# Reading the interface of a minibinder on a nucleotidyltransferase domain

The binder covers a mixed surface on its target, a polymerase beta nucleotidyltransferase domain-containing protein from the Parcubacteria group. This surface includes a cluster of aspartates, a loop offering glycine, serine and phenylalanine, and the face of a neighbouring helix.

Target sequence: MGKQEIKEKVREAIENSSFKNDIQKVSLFGSHLHETAKEDSDVDILVEFTPESHVGLLKYVEIQYTIEDHIQKKVDLLTPEGLSKFFRDKVINEAELIYER

Starting design, a helical minibinder of 69 residues: SSEEEALAIAEEISELIAPYVRLNPERAYRIVRTNYRYFARAGDDEVHRLALEILRMMLDALERMMRHQ

Backbone model:
């Protein structure tokens, strides 16, 4: 599955979901962005939630599993605050947009 | 020193996961694992090597927590 197909399927999962209004922005980063991923590699997804959303443990897990089920691949779902300051800005600047409110 | 710099990196990552370690260890695990992968690709100097050893220990501890739930 190529980068563009991954991005399209992830966007579909979000657009068809009950949680799309909690999401401000979703982007692809990591090995699938750079097309160095192996077939069984996890898909690295960077999510930014809206300021008014309250995404706790259960909603976060629901979002991750919903995307995984739709694309049939494992997902590493992170927010920007989960990235080290050593490379956070670089990752954000290189990430490719999938969905934006 | 290299050891002090490596501990500073590990301390930052520990702070990033602190909100999640007890109640959402899978999220804590993914945070550590993602940062581990990025540091592993950033270089192979002594600071990065020492930091990766500490991060691996954190991953092992988180795996044990998830297994014993």
């Amino acid at each position: 599955m190529g980068k563009q197909e991954i991005k399209e399927k992830v966007r579909e999962a979000i657009e068809n979901s009950s949680f799309k209004n909690d999401i401000q922005k979703v982007s692809l980063f990591g090995s699938h962005l750079h097309e160095t991923a192996k077939e069984d590699s996890d898909v690295d997804i960077l999510v930014e939630f809206t300021p008014e959303s309250h995404v706790g443990l259960l909603k976060y897990v629901e979002i991750q599993y919903t995307i995984e089920d739709h694309i049939q691949k494992k997902v590493d779902l992170l927010t920007p605050e989960g990235l080290s300051k050593f490379f956070r800005d670089k990752v954000i600047n290189e990430a490719e947009l999938i969905y934006e409110r | 020193s290299s050891e002090e710099e490596a501990l500073a990196i590990a301390e930052e990552i520990s702070e990033l996961i602190a909100p999640y370690v007890r109640l959402n260890p899978e999220r804590a695990y993914r945070i550590v694992r993602t940062n581990y992968r990025y540091f592993a690709r950033a270089g192979d100097d002594e600071v990065h090597r020492l930091a990766l050893e500490i991060l691996r220990m954190m991953l092992d501890a988180l795996e044990r927590m998830m297994r014993h739930q």

Every structure and binding effect described here is predicted by computation, not measured. Each step is compared with the baseline, the best design up to that point, and its substitutions carry forward only when it becomes the new baseline.

## Step 1

What happens with R to P at position 33, T to V at position 34 and R to E at position 37 together?

Result: The variant scores far below the baseline. Originally, binder R33 forms salt bridges with target D42 and D76, R37 pairs with D76, and T34 rests against target F29 and L78. The variant cannot be placed reliably. Proline may disrupt the second helix and glutamate may repel the aspartates, but no single substitution can be blamed.

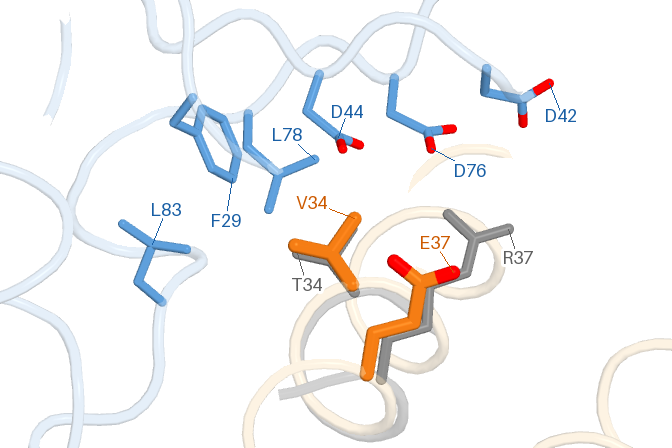
T to V at position 34 and R to E at position 37 near target F29, D76 and L78, with old side chains gray, new ones orange and target residues blue. Each close-up shows one of several predicted models, with close polar atoms joined by dashes; the text goes by what most predictions agree on, which may be fewer bonds.

## Step 2

How does L to E at position 23 fare?

Result: It is predicted to be tolerated, with no clear gain. Both side chains only graze target L57, so this first-helix position probably contributes little to the interface.

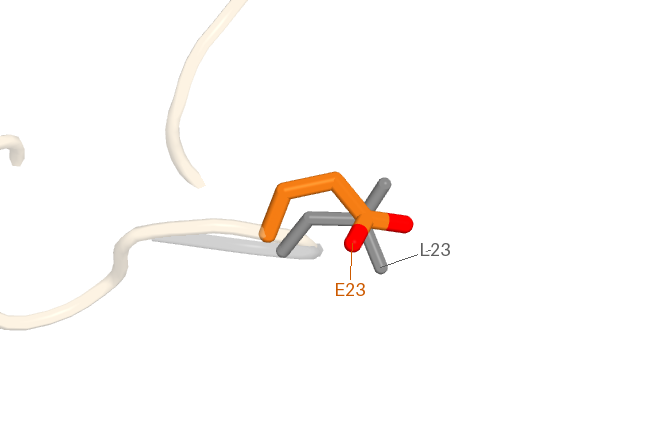
L to E at position 23, with no target residue near enough to draw.

## Step 3

What follows from Y to L at position 38?

Result: The modelled interaction is about unchanged. From the second helix, tyrosine contacts target F29, F87 and V91 and hydrogen-bonds to the G30 backbone. Leucine keeps only F87 and V91, suggesting that a suitable fit against this hydrophobic pair can suffice.

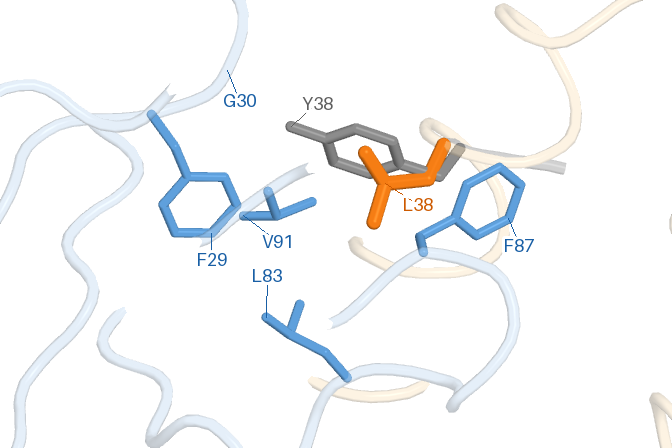
Y to L at position 38 beside target F29, G30, F87 and V91.

## Step 4

What does F to W at position 39 do?

Result: It scores about level with the baseline. Phenylalanine lies against target S84, F86 and F87. Tryptophan drops S84 but retains both aromatic neighbours, which may be why either ring serves.

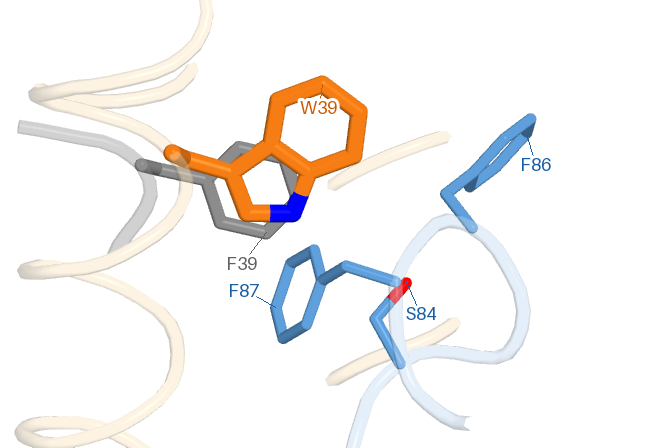
F to W at position 39 beside target S84, F86 and F87.

## Step 5

How does L to M at position 16 compare?

Result: The two perform similarly in silico. Leucine, on the first helix, meets target G82, while flexible methionine also reaches L83 and S84. Wider contact brings no evident benefit here.

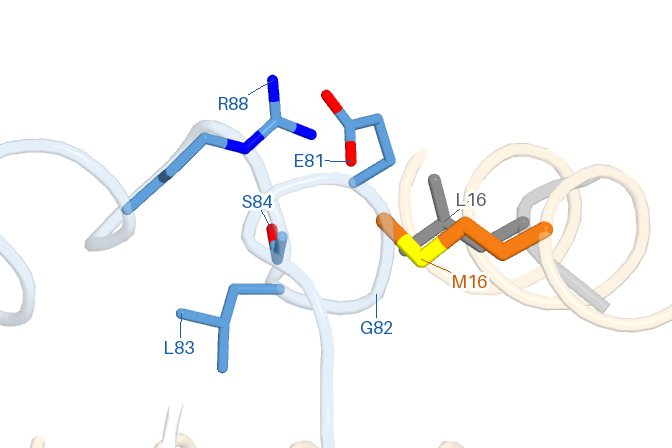
L to M at position 16 near target G82, L83 and S84.

## Step 6

What comes of combining I to Q at position 31, N to Y at position 35 and Y to R at position 38?

Result: The modelled interaction gets much weaker. In the baseline, binder I31 covers target G82, binder N35 hydrogen-bonds to the G82 and S84 backbone, and binder Y38 occupies the hydrophobic patch. None of the replacements holds a steady contact, and the binder sits differently. This helix face probably helps set the orientation, though the individual effects cannot be separated.

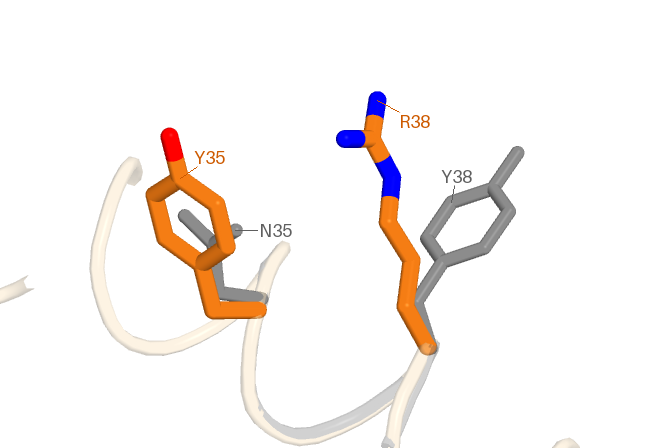
Y to R at position 38 and N to Y at position 35, with the old binder overlaid on the new pose and no target residue near enough to draw.

## Step 7

What is the effect of R to P at position 27?

Result: It is predicted to be severely damaging. Arginine leans on target Y60, whereas proline merely brushes L57 and V61. Binder N24 and I31 lose their contacts with target L57 and G82. New first-helix contacts, including a salt bridge from binder E12 to target R88, do not compensate. Losing the long side chain may shift how the second helix sits.

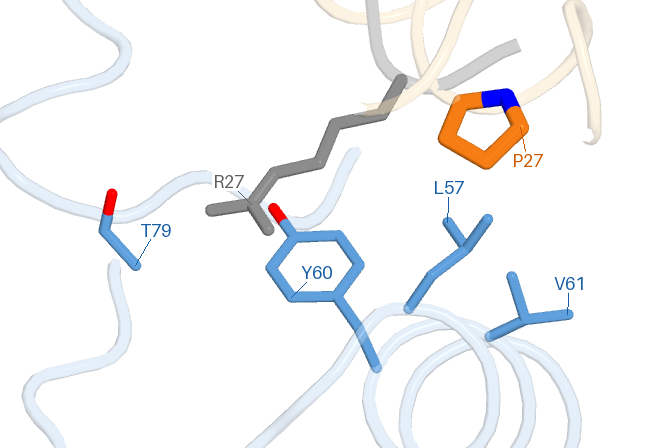
R to P at position 27 near target L57, Y60 and V61.

## Step 8

Where does L to Y at position 16 leave the design?

Result: It underperforms badly in silico. Leucine fits against target G82, but the tyrosine variant has no dependable placement. Since methionine is tolerated, a bulky, rigid ring may be too much this close to the target backbone.

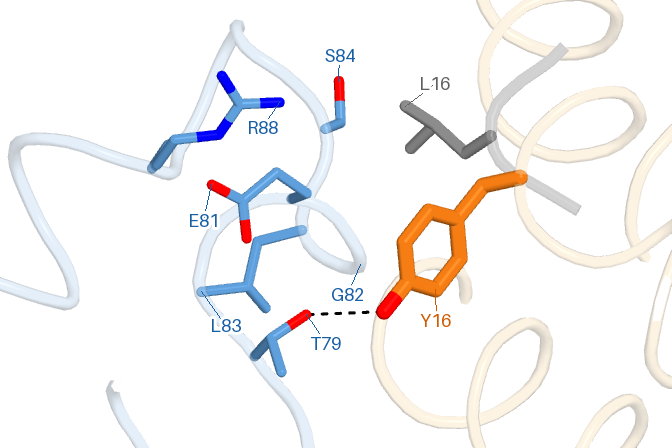
L to Y at position 16 near target E81, G82 and S84.

## Step 9

What happens with N to V at position 24?

Result: The design scores far below the baseline. Asparagine touches target L57 from the loop between the first two helices; with valine, the complex becomes uncertain. That contact alone does not explain the loss, but asparagine can adopt turn geometries that valine disfavors.

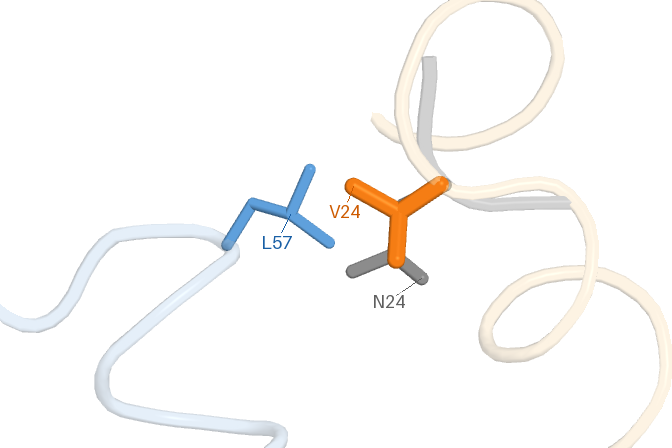
N to V at position 24 near target L57, with the variant overlaid on the earlier design's pose.

## Step 10

How does L to I at position 16 fare?

Result: The modelled interaction gets stronger, and I16 enters the baseline. Both isomers contact target G82, so the contacts do not explain the gain. Isoleucine's branching may fit this stretch of loop more snugly.

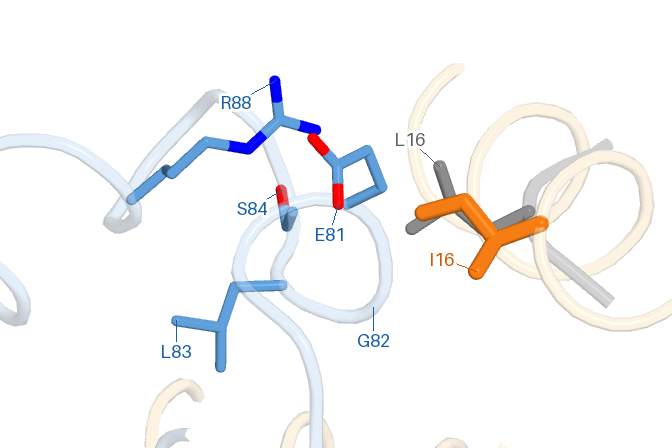
L to I at position 16 near target G82, L83 and S84.

## Step 11

What does R to E at position 27 do?

Result: Heavy damage to binding is predicted. Arginine rests on target Y60, while the glutamate variant cannot be positioned with confidence. Together with step 7, this suggests that arginine's length or positive charge suits the aromatic ring.

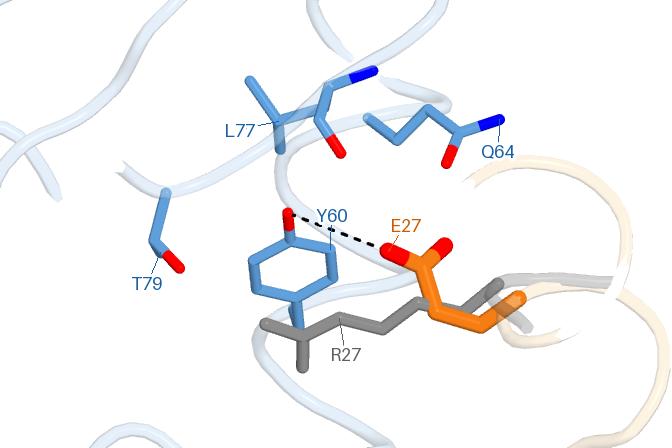
R to E at position 27 near target Y60 and Q64.

## Step 12

How does Y to W at position 38 compare?

Result: Tryptophan underperforms in silico. It keeps target F87 and V91 but loses F29 and the G30 hydrogen bond, while binder I9 and E12 gain contact with target F86 and K85. Leucine loses the same contacts harmlessly on the earlier baseline, so tryptophan's bulk is a plausible cause.

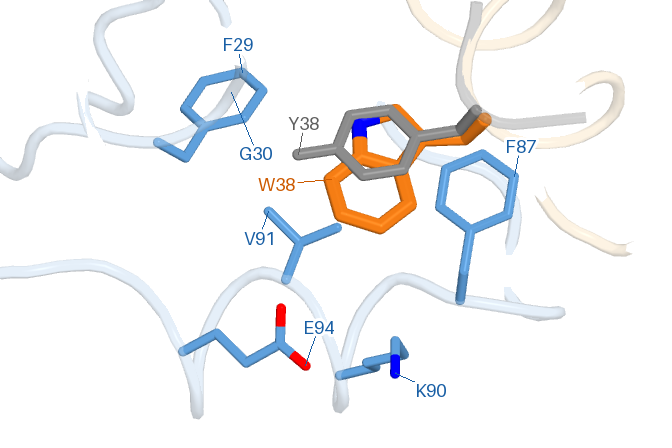
Y to W at position 38 beside target F29, F87 and V91.

## Step 13

What follows from E to I at position 12?

Result: The modelled interaction gets far weaker. Glutamate, on the first helix, hydrogen-bonds to target S84 and the K85 backbone. Isoleucine's side chain cannot, and settles against K85 and F86. Contacts around target S84 also rearrange: binder I13 and F39 let go, I16 moves in and N35 gains a hydrogen bond. Nonpolar contact appears a poor substitute for glutamate's bonds.

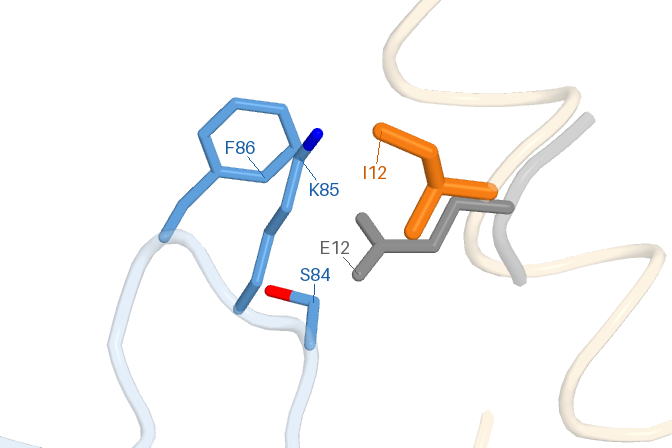
E to I at position 12 beside target S84, K85 and F86.

## Step 14

What is the effect of E to M at position 12?

Result: This variant scores far below the baseline. Methionine likewise trades the hydrogen bonds for contact with target K85 and F86, and binder I13 and R30 lose their packing against target S84 and D76. Branched and flexible replacements both suffer, pointing to the missing carboxylate.

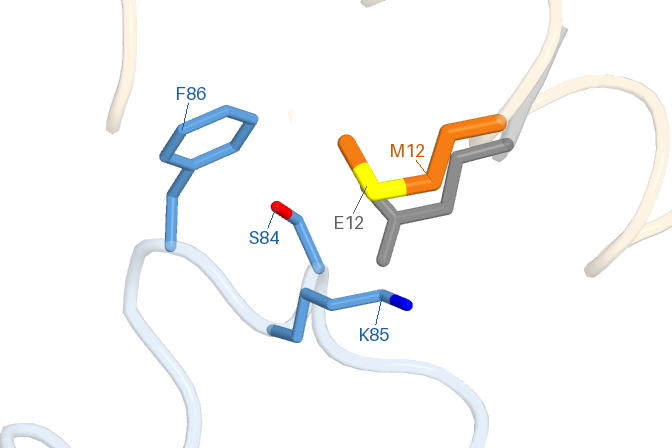
E to M at position 12 beside target S84, K85 and F86.

## Step 15

What comes of I to A at position 13, R to Y at position 30 and I to V at position 31?

Result: The combination is predicted to be highly damaging. Binder A13 no longer reaches target S84. Binder Y30 still touches target D76 but lacks arginine's salt bridge to it and hydrogen bond to the V75 backbone. Binder V31 keeps target G82 and adds L78. The losses at positions 13 and 30 are plausible causes, though neither is isolated.

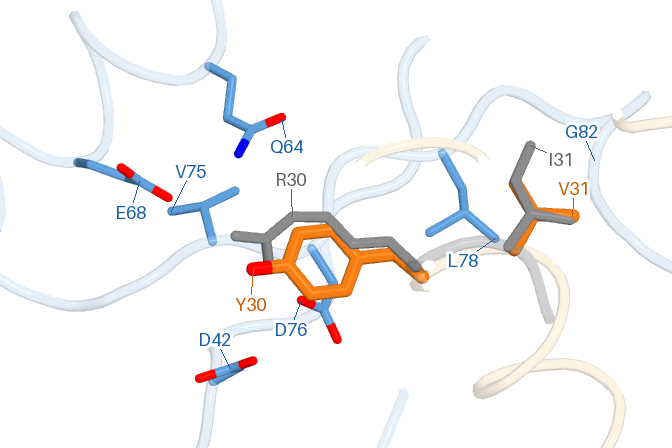
R to Y at position 30 and I to V at position 31 near target V75, D76, L78 and G82.

## Step 16

Where does Y to K at position 38 leave the design?

Result: It scores below the baseline. Of tyrosine's target partners, F29, G30, F87 and V91, lysine retains only F87. A charged tip probably suits this hydrophobic patch poorly.

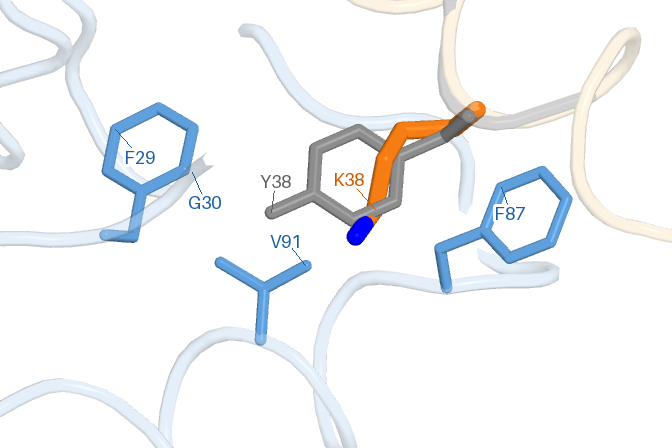
Y to K at position 38 beside target F29, F87 and V91.

## Step 17

What happens with R to K at position 33, F to W at position 39 and E to R at position 63?

Result: The variant outperforms the baseline in silico, and all three substitutions carry forward. Binder K33 preserves the salt bridges to target D42 and D76, and W39 keeps target F86 and F87 while dropping S84. Position 63, on the third helix, has no stable target contact before or after. Binder R30 gains a salt bridge to target E68. The source of the improvement is unresolved, although W39 alone is neutral in step 4.

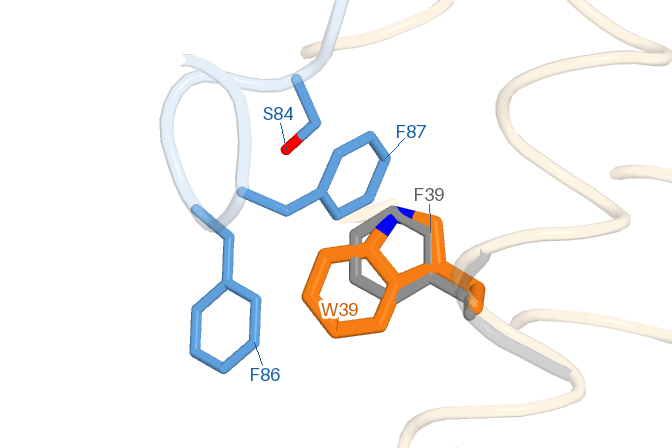
F to W at position 39 beside target S84, F86 and F87.

## Step 18

How does T to V at position 34 fare?

Result: It is predicted to be advantageous and joins the baseline. Valine keeps threonine's contacts with target F29 and L78 and adds D76. Exchanging a hydroxyl for a methyl probably suits the two hydrophobic neighbours. This suggests that the damage in step 1 comes from the accompanying substitutions.

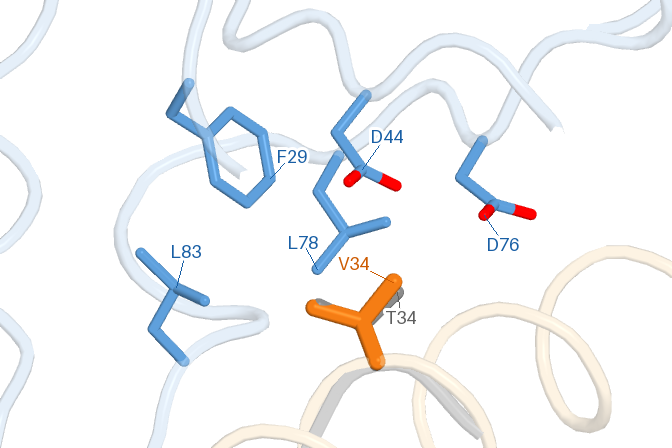
T to V at position 34 beside target F29, D76 and L78.

## What this target wants from a binder

The best design comes from step 18 and carries I16, K33, V34, W39 and R63. It scores far above the start, with a confidently predicted interface.

Final sequence: SSEEEALAIAEEISEIIAPYVRLNPERAYRIVKVNYRYWARAGDDEVHRLALEILRMMLDALRRMMRHQ

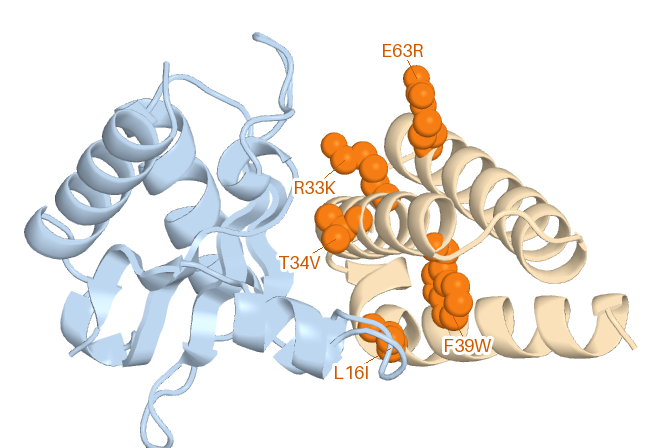
The whole final complex, with the target pale blue, the binder pale orange and side chains that differ from the start as orange spheres.

Along the target's G82 to F87 loop, the predictions favor hydrogen bonding from binder E12, isoleucine at position 16 and an aromatic ring at 39. Binder I13, I31 and N35 also line this loop, though they are changed only in groups. Facing target D42, D44 and D76, the favored design keeps positive side chains at 30, 33 and 37, again on evidence from combined substitutions. The hydrophobic surface prefers valine at 34 and accepts tyrosine or leucine at 38, while binder N24 and R27 meet target L57 and Y60.

The predictions argue against nonpolar replacements at binder position 12, tyrosine at 16, valine at 24, proline or glutamate at 27, and tryptophan or lysine at 38. They also suggest keeping proline out of the second helix and preserving the positive charges opposite the target's aspartates.